# Mutating a nanobody against the sulfur reduction protein DsrE

The target was the sulfur reduction protein DsrE from a Thermoproteota archaeon.

Target sequence: MKRLVVYLAAPPYTSQLAEIALDICEKALDKGYDVCLFLYMDGVHLPKRGQRPLCLPNAERRLSTLIARGLRVFSCARCAGARGYGSSGYVHGVEVSSIYKLPELLKSGAKLIALGE

Starting nanobody, numbered sequentially along the chain: QVQLQESGGGLVQAGGSLTLSCAVSGLPFSLYTMGWFRQAPGKEREFVAAITSSGGNTYYTDSVKGRFTISRDNAKNTVFLQMNSLKPEDTAVYYCAADVWGRLGGPNGVDSVDYWGQGTQVTVSS

In silico complex, binder last:
Amino acid sequence: MKRLVVYLAAPPYTSQLAEIALDICEKALDKGYDVCLFLYMDGVHLPKRGQRPLCLPNAERRLSTLIARGLRVFSCARCAGARGYGSSGYVHGVEVSSIYKLPELLKSGAKLIALGE
Amino acid sequence: QVQLQESGGGLVQAGGSLTLSCAVSGLPFSLYTMGWFRQAPGKEREFVAAITSSGGNTYYTDSVKGRFTISRDNAKNTVFLQMNSLKPEDTAVYYCAADVWGRLGGPNGVDSVDYWGQGTQVTVSS
């Protein structure tokens, strides 16, 4: 099975980067890819529980739907910890992991799309 | 070079217990989801148990729930399978598996395995 890693280093609701990352994940899932979303820096805000956007699509709900479809989500432990997140602060299915996970995922044959910074 | 070395297999009476170990070298162990698969004669290799790289989640096939416990020691690069209340139908070759993607406990998990061990025989006599 073809593998794709989408790296996101930008928060939801600030720019379109988080929405674009989720669009890419969704389309890749539609095409039968194994898809991983790796969250770094402010991207670690994306899976936060309890988001209440007013006029914007709910990023938390959308992410949970994609996880139910098989999206693998890793959040950088150092970045998440610095911002007060542990696993309990996140929607179900998100794994907190080291940044060194990213190169190891790529070594397994995945292609990379990087968004942010 | 990546090596997964299973040990602890053998012959045991029904109702007995065994502990399998898998020593892992040549990869950053704490980043991998680890698991156990088994293959009985004439059957396909099937998922038994998995434990995530973060250590927080475990998964089991239904036939072993409550009897088998997977655990890991990241300091020793070792994954374990404690098998209690063994039954003759548990007789199989047990394989250690490593998966950086983290899909071992899900659909098509066998296809996501990055590295396999050589296997250790478990035989449960009635």

All structures and outcomes came from computational predictions, not from measurements.

## Step 1: Asp99Leu + Val100Glu + Ser112Tyr

As a result of Asp99Leu + Val100Glu + Ser112Tyr, much predicted affinity was lost. In the starting CDR3, Val100 lay against the target's helical Lys101, Glu104 and Leu105, hydrogen-bonding to Lys101 through its backbone. Asp99 grazed the target's Arg3, which Ser112 bonded through its backbone. The variant could not be placed reliably, but a carboxylate beside the target's Glu104 and Leu105 was a plausible liability.

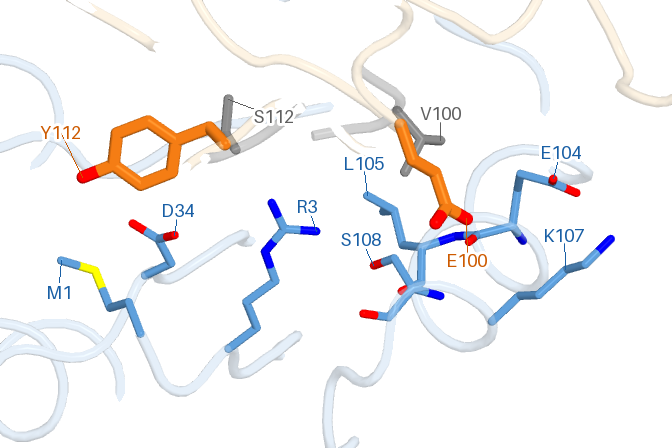
Val100Glu and Ser112Tyr overlaid on the earlier pose near target Arg3, Glu104 and Leu105, with old side chains gray, new ones orange and target residues blue. The close-ups each come from a single predicted structure, whose polar contacts are dashed; the text counts only contacts that most of the models share.

## Step 2: Trp101Phe + Arg103Ser

Predicted binding after Trp101Phe + Arg103Ser was far weaker. Trp101 of CDR3 had nestled against the target's strand residues Arg3 to Val5 and Asp34 to Cys36, together with Leu105 and Ala110. Arg103 had formed a salt bridge with the target's Asp34 and leaned on its Arg72. The pair shrank the ring and removed the charge, and with no dependable pose their effects could not be separated.

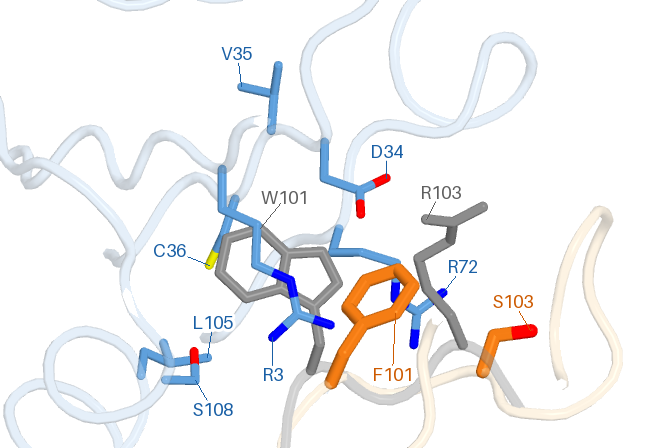
Trp101Phe and Arg103Ser overlaid on the earlier pose near target Asp34, Cys36 and Arg72.

## Step 3: Tyr32Phe + Trp101Tyr

When Tyr32Phe + Trp101Tyr was introduced, the modelled complex was much weaker, its geometry uncertain. Tyr32 in CDR1 had rested on the target's Glu104 and hydrogen-bonded to it, which a phenylalanine side chain cannot do. Tyrosine at binder position 101 would also bring a hydroxyl into a largely nonpolar patch. Either could have been costly.

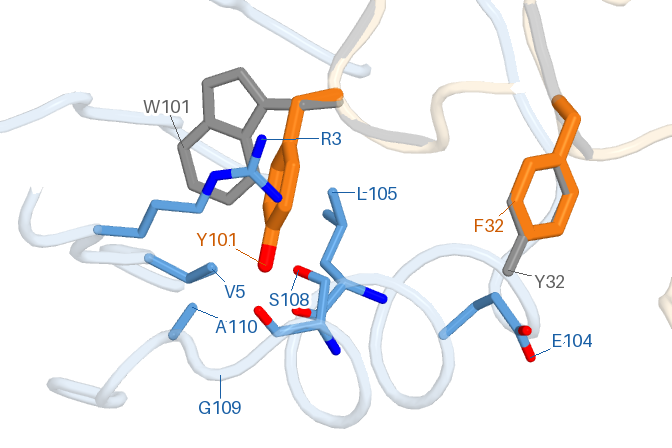
Tyr32Phe and Trp101Tyr overlaid on the earlier pose near target Val5, Glu104 and Leu105.

## Step 4: Ser53Arg + Gly102Met

Ser53Arg + Gly102Met made predicted binding far weaker and left no convincing pose. Ser53 in CDR2 had hydrogen-bonded to the target's Glu95, and the backbone of Gly102 in CDR3 to its Arg72. Arginine might have suited Glu95, but the target's Lys101 was also nearby, and methionine may have crowded the loop.

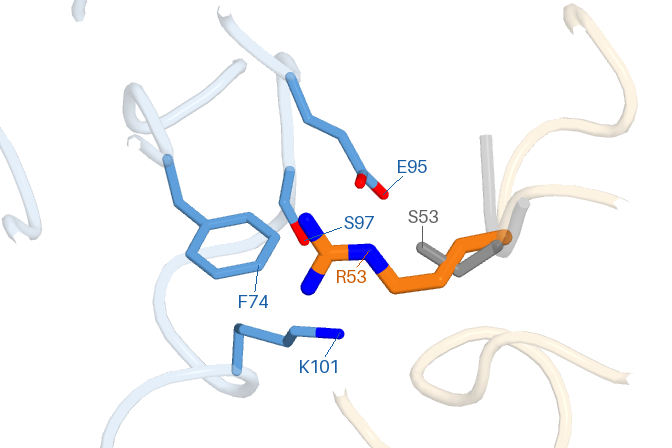
Ser53Arg overlaid on the earlier pose near target Glu95, Ser97 and Lys101.

## Step 5: Trp101Phe + Arg103Val

As a result of Trp101Phe + Arg103Val, computed affinity fell sharply. As in step 2, the ring on the target's strands became smaller and the salt bridge to its Asp34 became impossible. A branched nonpolar residue at binder position 103 also failed to give a credible complex, though the shared phenylalanine left the cause open.

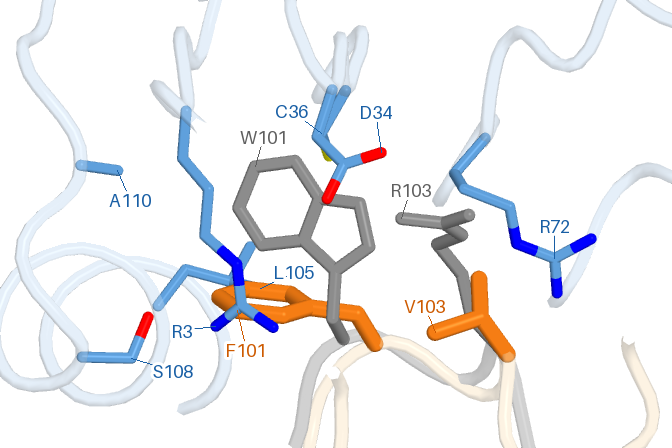
Trp101Phe and Arg103Val overlaid on the earlier pose near target Asp34, Cys36 and Arg72.

## Step 6: Leu31Val + Asp114Tyr

Binding after Leu31Val + Asp114Tyr was predicted to be much weaker, with no settled pose. Leu31 in CDR1 had covered the target's Tyr100 and Lys101, bonding to the latter through its backbone, while Asp114 in CDR3 paired with the target's Arg3. Valine has less reach and tyrosine has no charge, so both ends of the interface may have suffered.

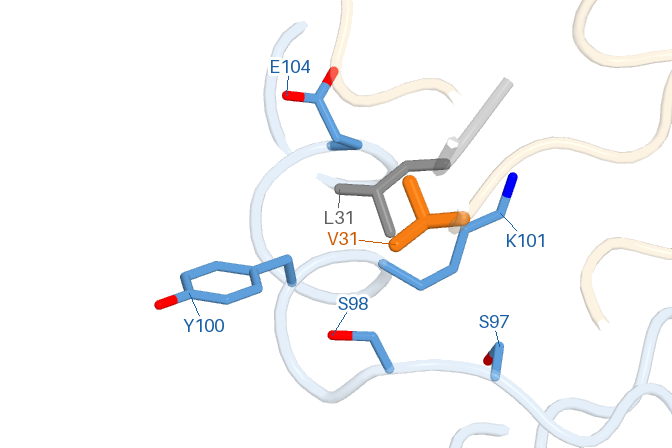
Leu31Val near target Tyr100 and Lys101.

## Step 7: Leu31Phe + Ser54Leu + Val100Asp

When Leu31Phe + Ser54Leu + Val100Asp was introduced, the predicted complex was far weaker and could not be positioned with confidence. Leu31 and Val100 had both gripped the target's helix, whereas Ser54 in CDR2 only brushed its Glu95. An acid near the target's Glu104 was again suspect, although the added bulk of the other mutations could also have interfered.

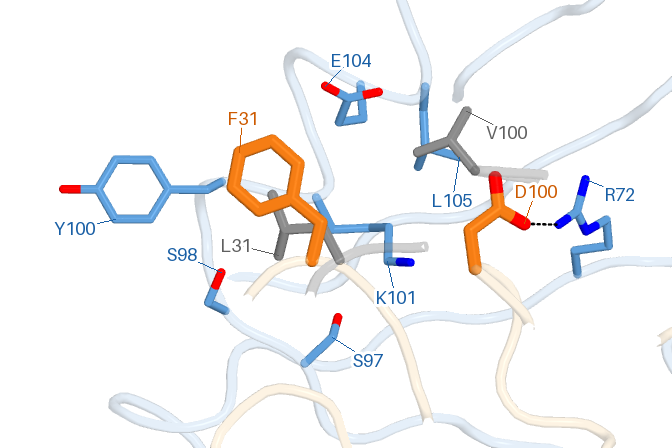
Leu31Phe and Val100Asp near target Tyr100, Lys101, Glu104 and Leu105.

## Step 8: Tyr32Arg + Ser54Asn + Arg103Phe

Tyr32Arg + Ser54Asn + Arg103Phe made modelled binding much weaker, without a trustworthy pose. Arginine could in principle pair with the target's Glu104, but would not reproduce the ring packing of Tyr32. Phenylalanine put a nonpolar ring where Arg103 had met the target's charged Asp34 and Arg72. Ser54 had little contact to lose.

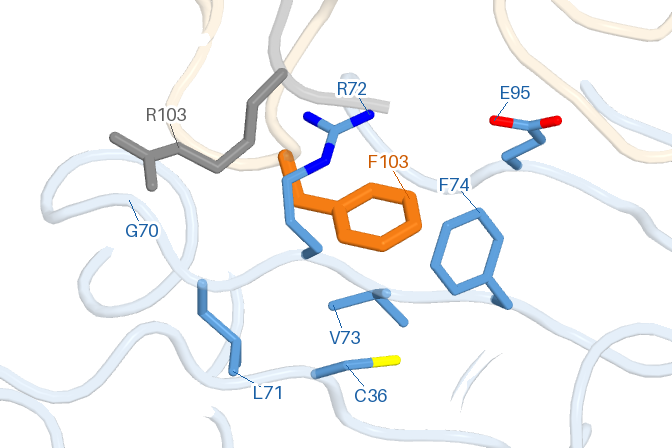
Arg103Phe overlaid on the earlier pose near target Cys36, Gly70 and Arg72.

## Step 9: Pro28Tyr + Thr52Val

As a result of Pro28Tyr + Thr52Val, predicted affinity dropped steeply and the pose became unreliable. Pro28 in CDR1 had sat against the target's Glu104, and Thr52 in CDR2 had just reached its Glu95. These modest contacts did not explain so large a loss, though replacing proline might have loosened CDR1. The starting nanobody remained the best design so far.

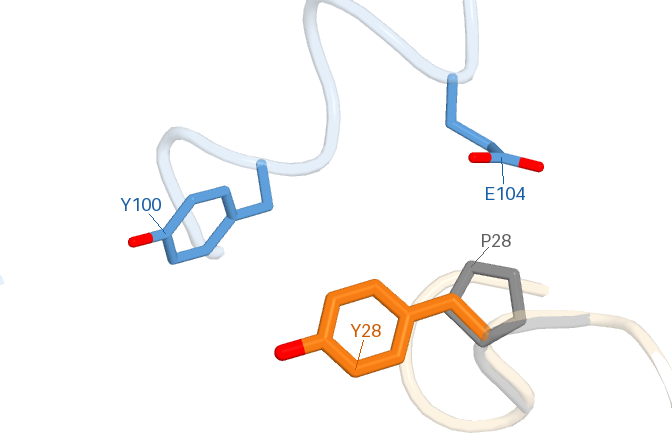
Pro28Tyr overlaid on the earlier pose near target Tyr100 and Glu104.

## Step 10: Trp101Phe + Gly105Tyr

Predicted binding after Trp101Phe + Gly105Tyr was stronger, and this became the best design so far. Phe101 kept tryptophan's packing partners on the target except Leu4. In CDR3, Gly105 had made no lasting contact, but Tyr105 hydrogen-bonded to the target's Arg72. The binder's Asp99 also gained a salt bridge to the target's Arg3.

Phenylalanine could therefore fill this patch. The losses in steps 2 and 5 may have reflected the replacement of Arg103, the absence of Tyr105, or both.

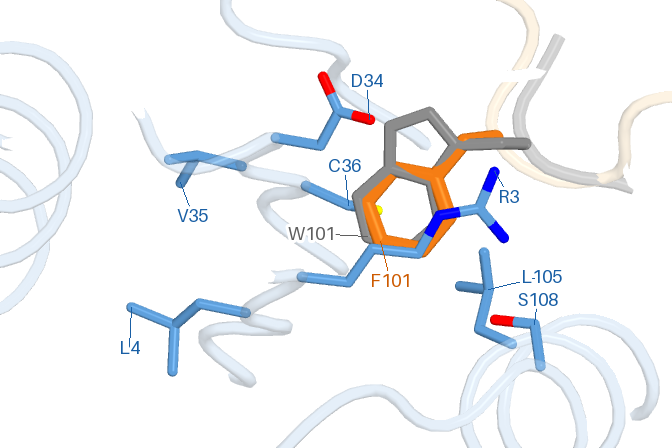
Trp101Phe near target Arg3, Val35, Cys36 and Leu105.

## Step 11: Arg103Leu + Val110Ala

When Arg103Leu + Val110Ala was introduced, the computed complex was far weaker than the best design so far, with no clear pose. Arg103 had still bridged to the target's Asp34 and lain against its Arg72, while Val110 in CDR3 had no persistent contact. Leucine probably suited those charged neighbours poorly, although alanine could have altered the loop's own packing.

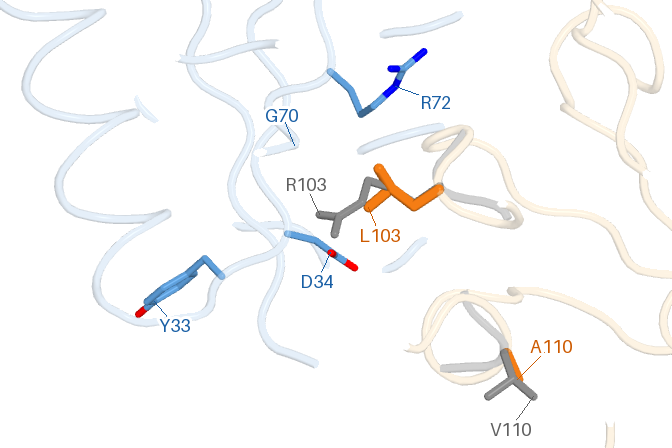
Arg103Leu and Val110Ala overlaid on the earlier pose near target Asp34 and Arg72.

## Step 12: Val100Asp + Phe101Trp

Val100Asp + Phe101Trp made predicted binding much weaker, and the placement was again uncertain. Tryptophan had been accommodated in the starting design, albeit without Tyr105, so suspicion fell mainly on aspartate. Every variant with an acid in place of Val100 had fared badly, consistent with the target's Glu104 and Leu105 preferring an uncharged partner.

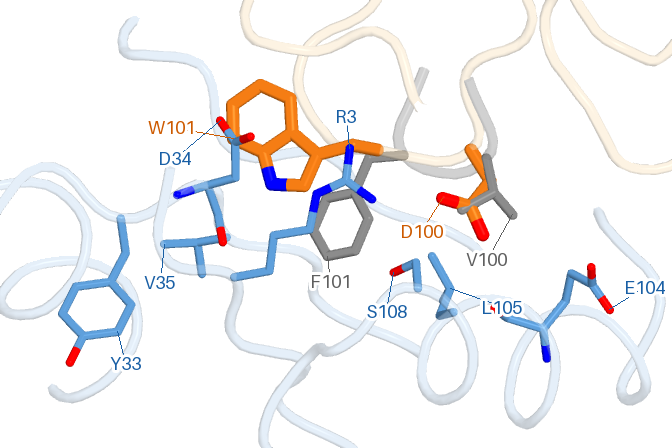
Val100Asp and Phe101Trp overlaid on the earlier pose near target Val35, Glu104 and Leu105.

## Step 13: Ser53Glu + Arg103Asn + Gly106Arg

As a result of Ser53Glu + Arg103Asn + Gly106Arg, predicted affinity was gained, and all three were carried forward. Glu53 traded serine's hydrogen bond with the target's Glu95 for one with its Ser97 and a salt bridge to its Lys101, despite sitting near the like charge of Glu95. Asn103 gave up the bridge to the target's Asp34 but stayed against its Arg72. Arg106 in CDR3 reached the target's loop residue Gly70, where glycine had made no stable contact.

The Asp34 salt bridge was thus dispensable here, perhaps because the new contacts compensated, but no single mutation could be credited.

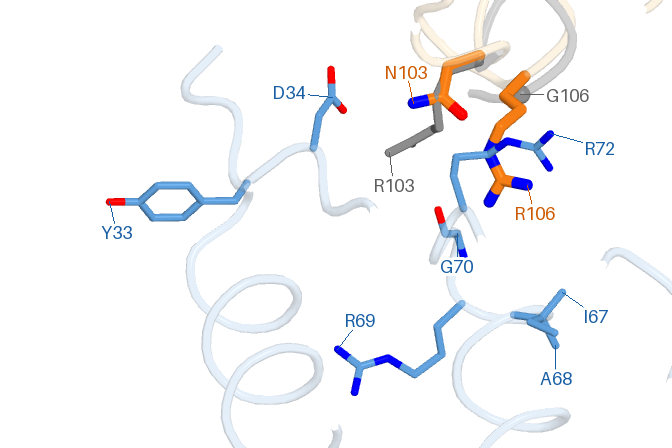
Arg103Asn and Gly106Arg near target Asp34, Gly70 and Arg72.

## Step 14: Thr33Ser + Asp111Arg

Binding after Thr33Ser + Asp111Arg was predicted to be stronger, giving a new best design so far. Neither threonine nor serine at CDR1 position 33 engaged the target consistently. In CDR3, Asp111 had also lacked a regular partner, and Arg111 only skimmed the target's Met1. The contacts did not account for the gain.

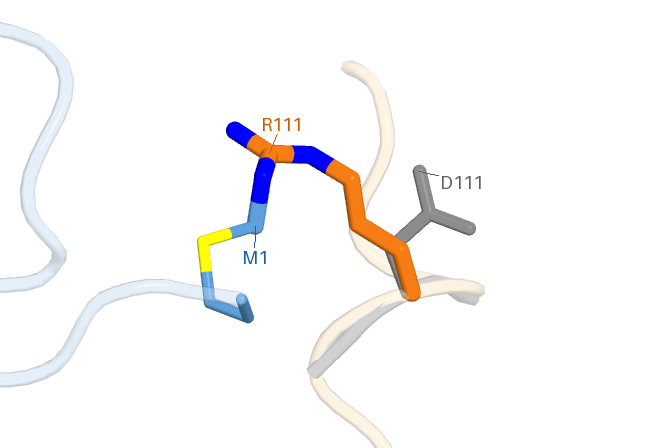
Asp111Arg near target Met1.

## Step 15: Tyr32Glu + Thr52His + Tyr105Phe

When Tyr32Glu + Thr52His + Tyr105Phe was introduced, the modelled complex was much weaker and had no reliable geometry. Glutamate replaced the ring and hydrogen bond of Tyr32 with a charge likely to repel the target's Glu104. Thr52 by then packed against the target's Glu95, where histidine may have been too bulky. Tyr105 had only slight contact left with the target's Arg72, making its hydroxyl a less obvious cause.

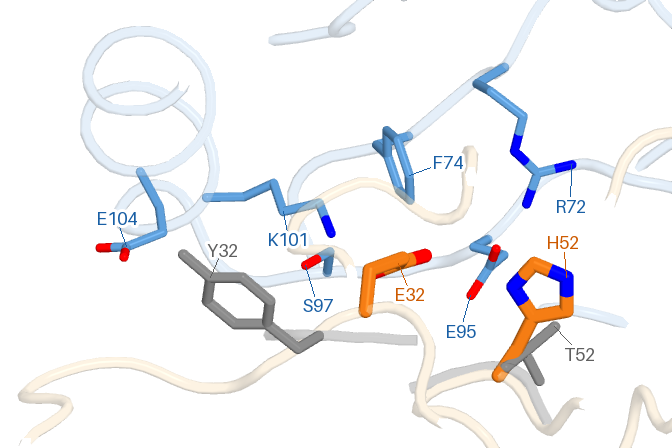
Tyr32Glu and Thr52His overlaid on the earlier pose near target Glu95 and Glu104.

## The final design

The design from step 14 was the best overall, with a confidently modelled interface and far stronger predicted binding than the start. It carried Thr33Ser + Ser53Glu + Trp101Phe + Arg103Asn + Gly105Tyr + Gly106Arg + Asp111Arg.

Final sequence: QVQLQESGGGLVQAGGSLTLSCAVSGLPFSLYSMGWFRQAPGKEREFVAAITESGGNTYYTDSVKGRFTISRDNAKNTVFLQMNSLKPEDTAVYYCAADVFGNLYRPNGVRSVDYWGQGTQVTVSS

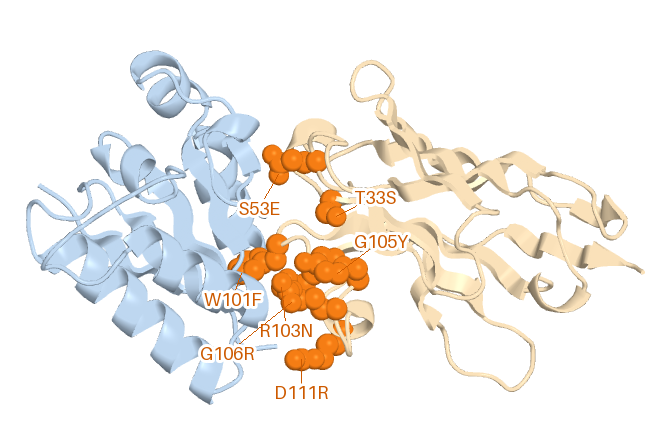
The final complex, with the target pale blue, the binder pale orange and side chains that differ from the start as orange spheres.

## What the predictions favored

The predictions favored phenylalanine or tryptophan at binder position 101, covering the target's strands around Val35 and Cys36 along with Leu105. The target's helix from Tyr100 to Leu105 was best met by the binder's nonpolar Pro28, Leu31 and Val100, with Tyr32 hydrogen-bonding to Glu104. Around this core, the binder's acids paired with the target's bases: Asp99 and Asp114 with Arg3, and Glu53 with Lys101. Near the target's Arg72 and Gly70, the preferred design had polar Asn103, Tyr105 and Arg106.

The predictions disfavored variants with an acid at binder position 100, any tested replacement of Leu31 or Tyr32, or serine or a hydrophobic residue at position 103. Because mutations always came in groups, each of these preferences remained an inference.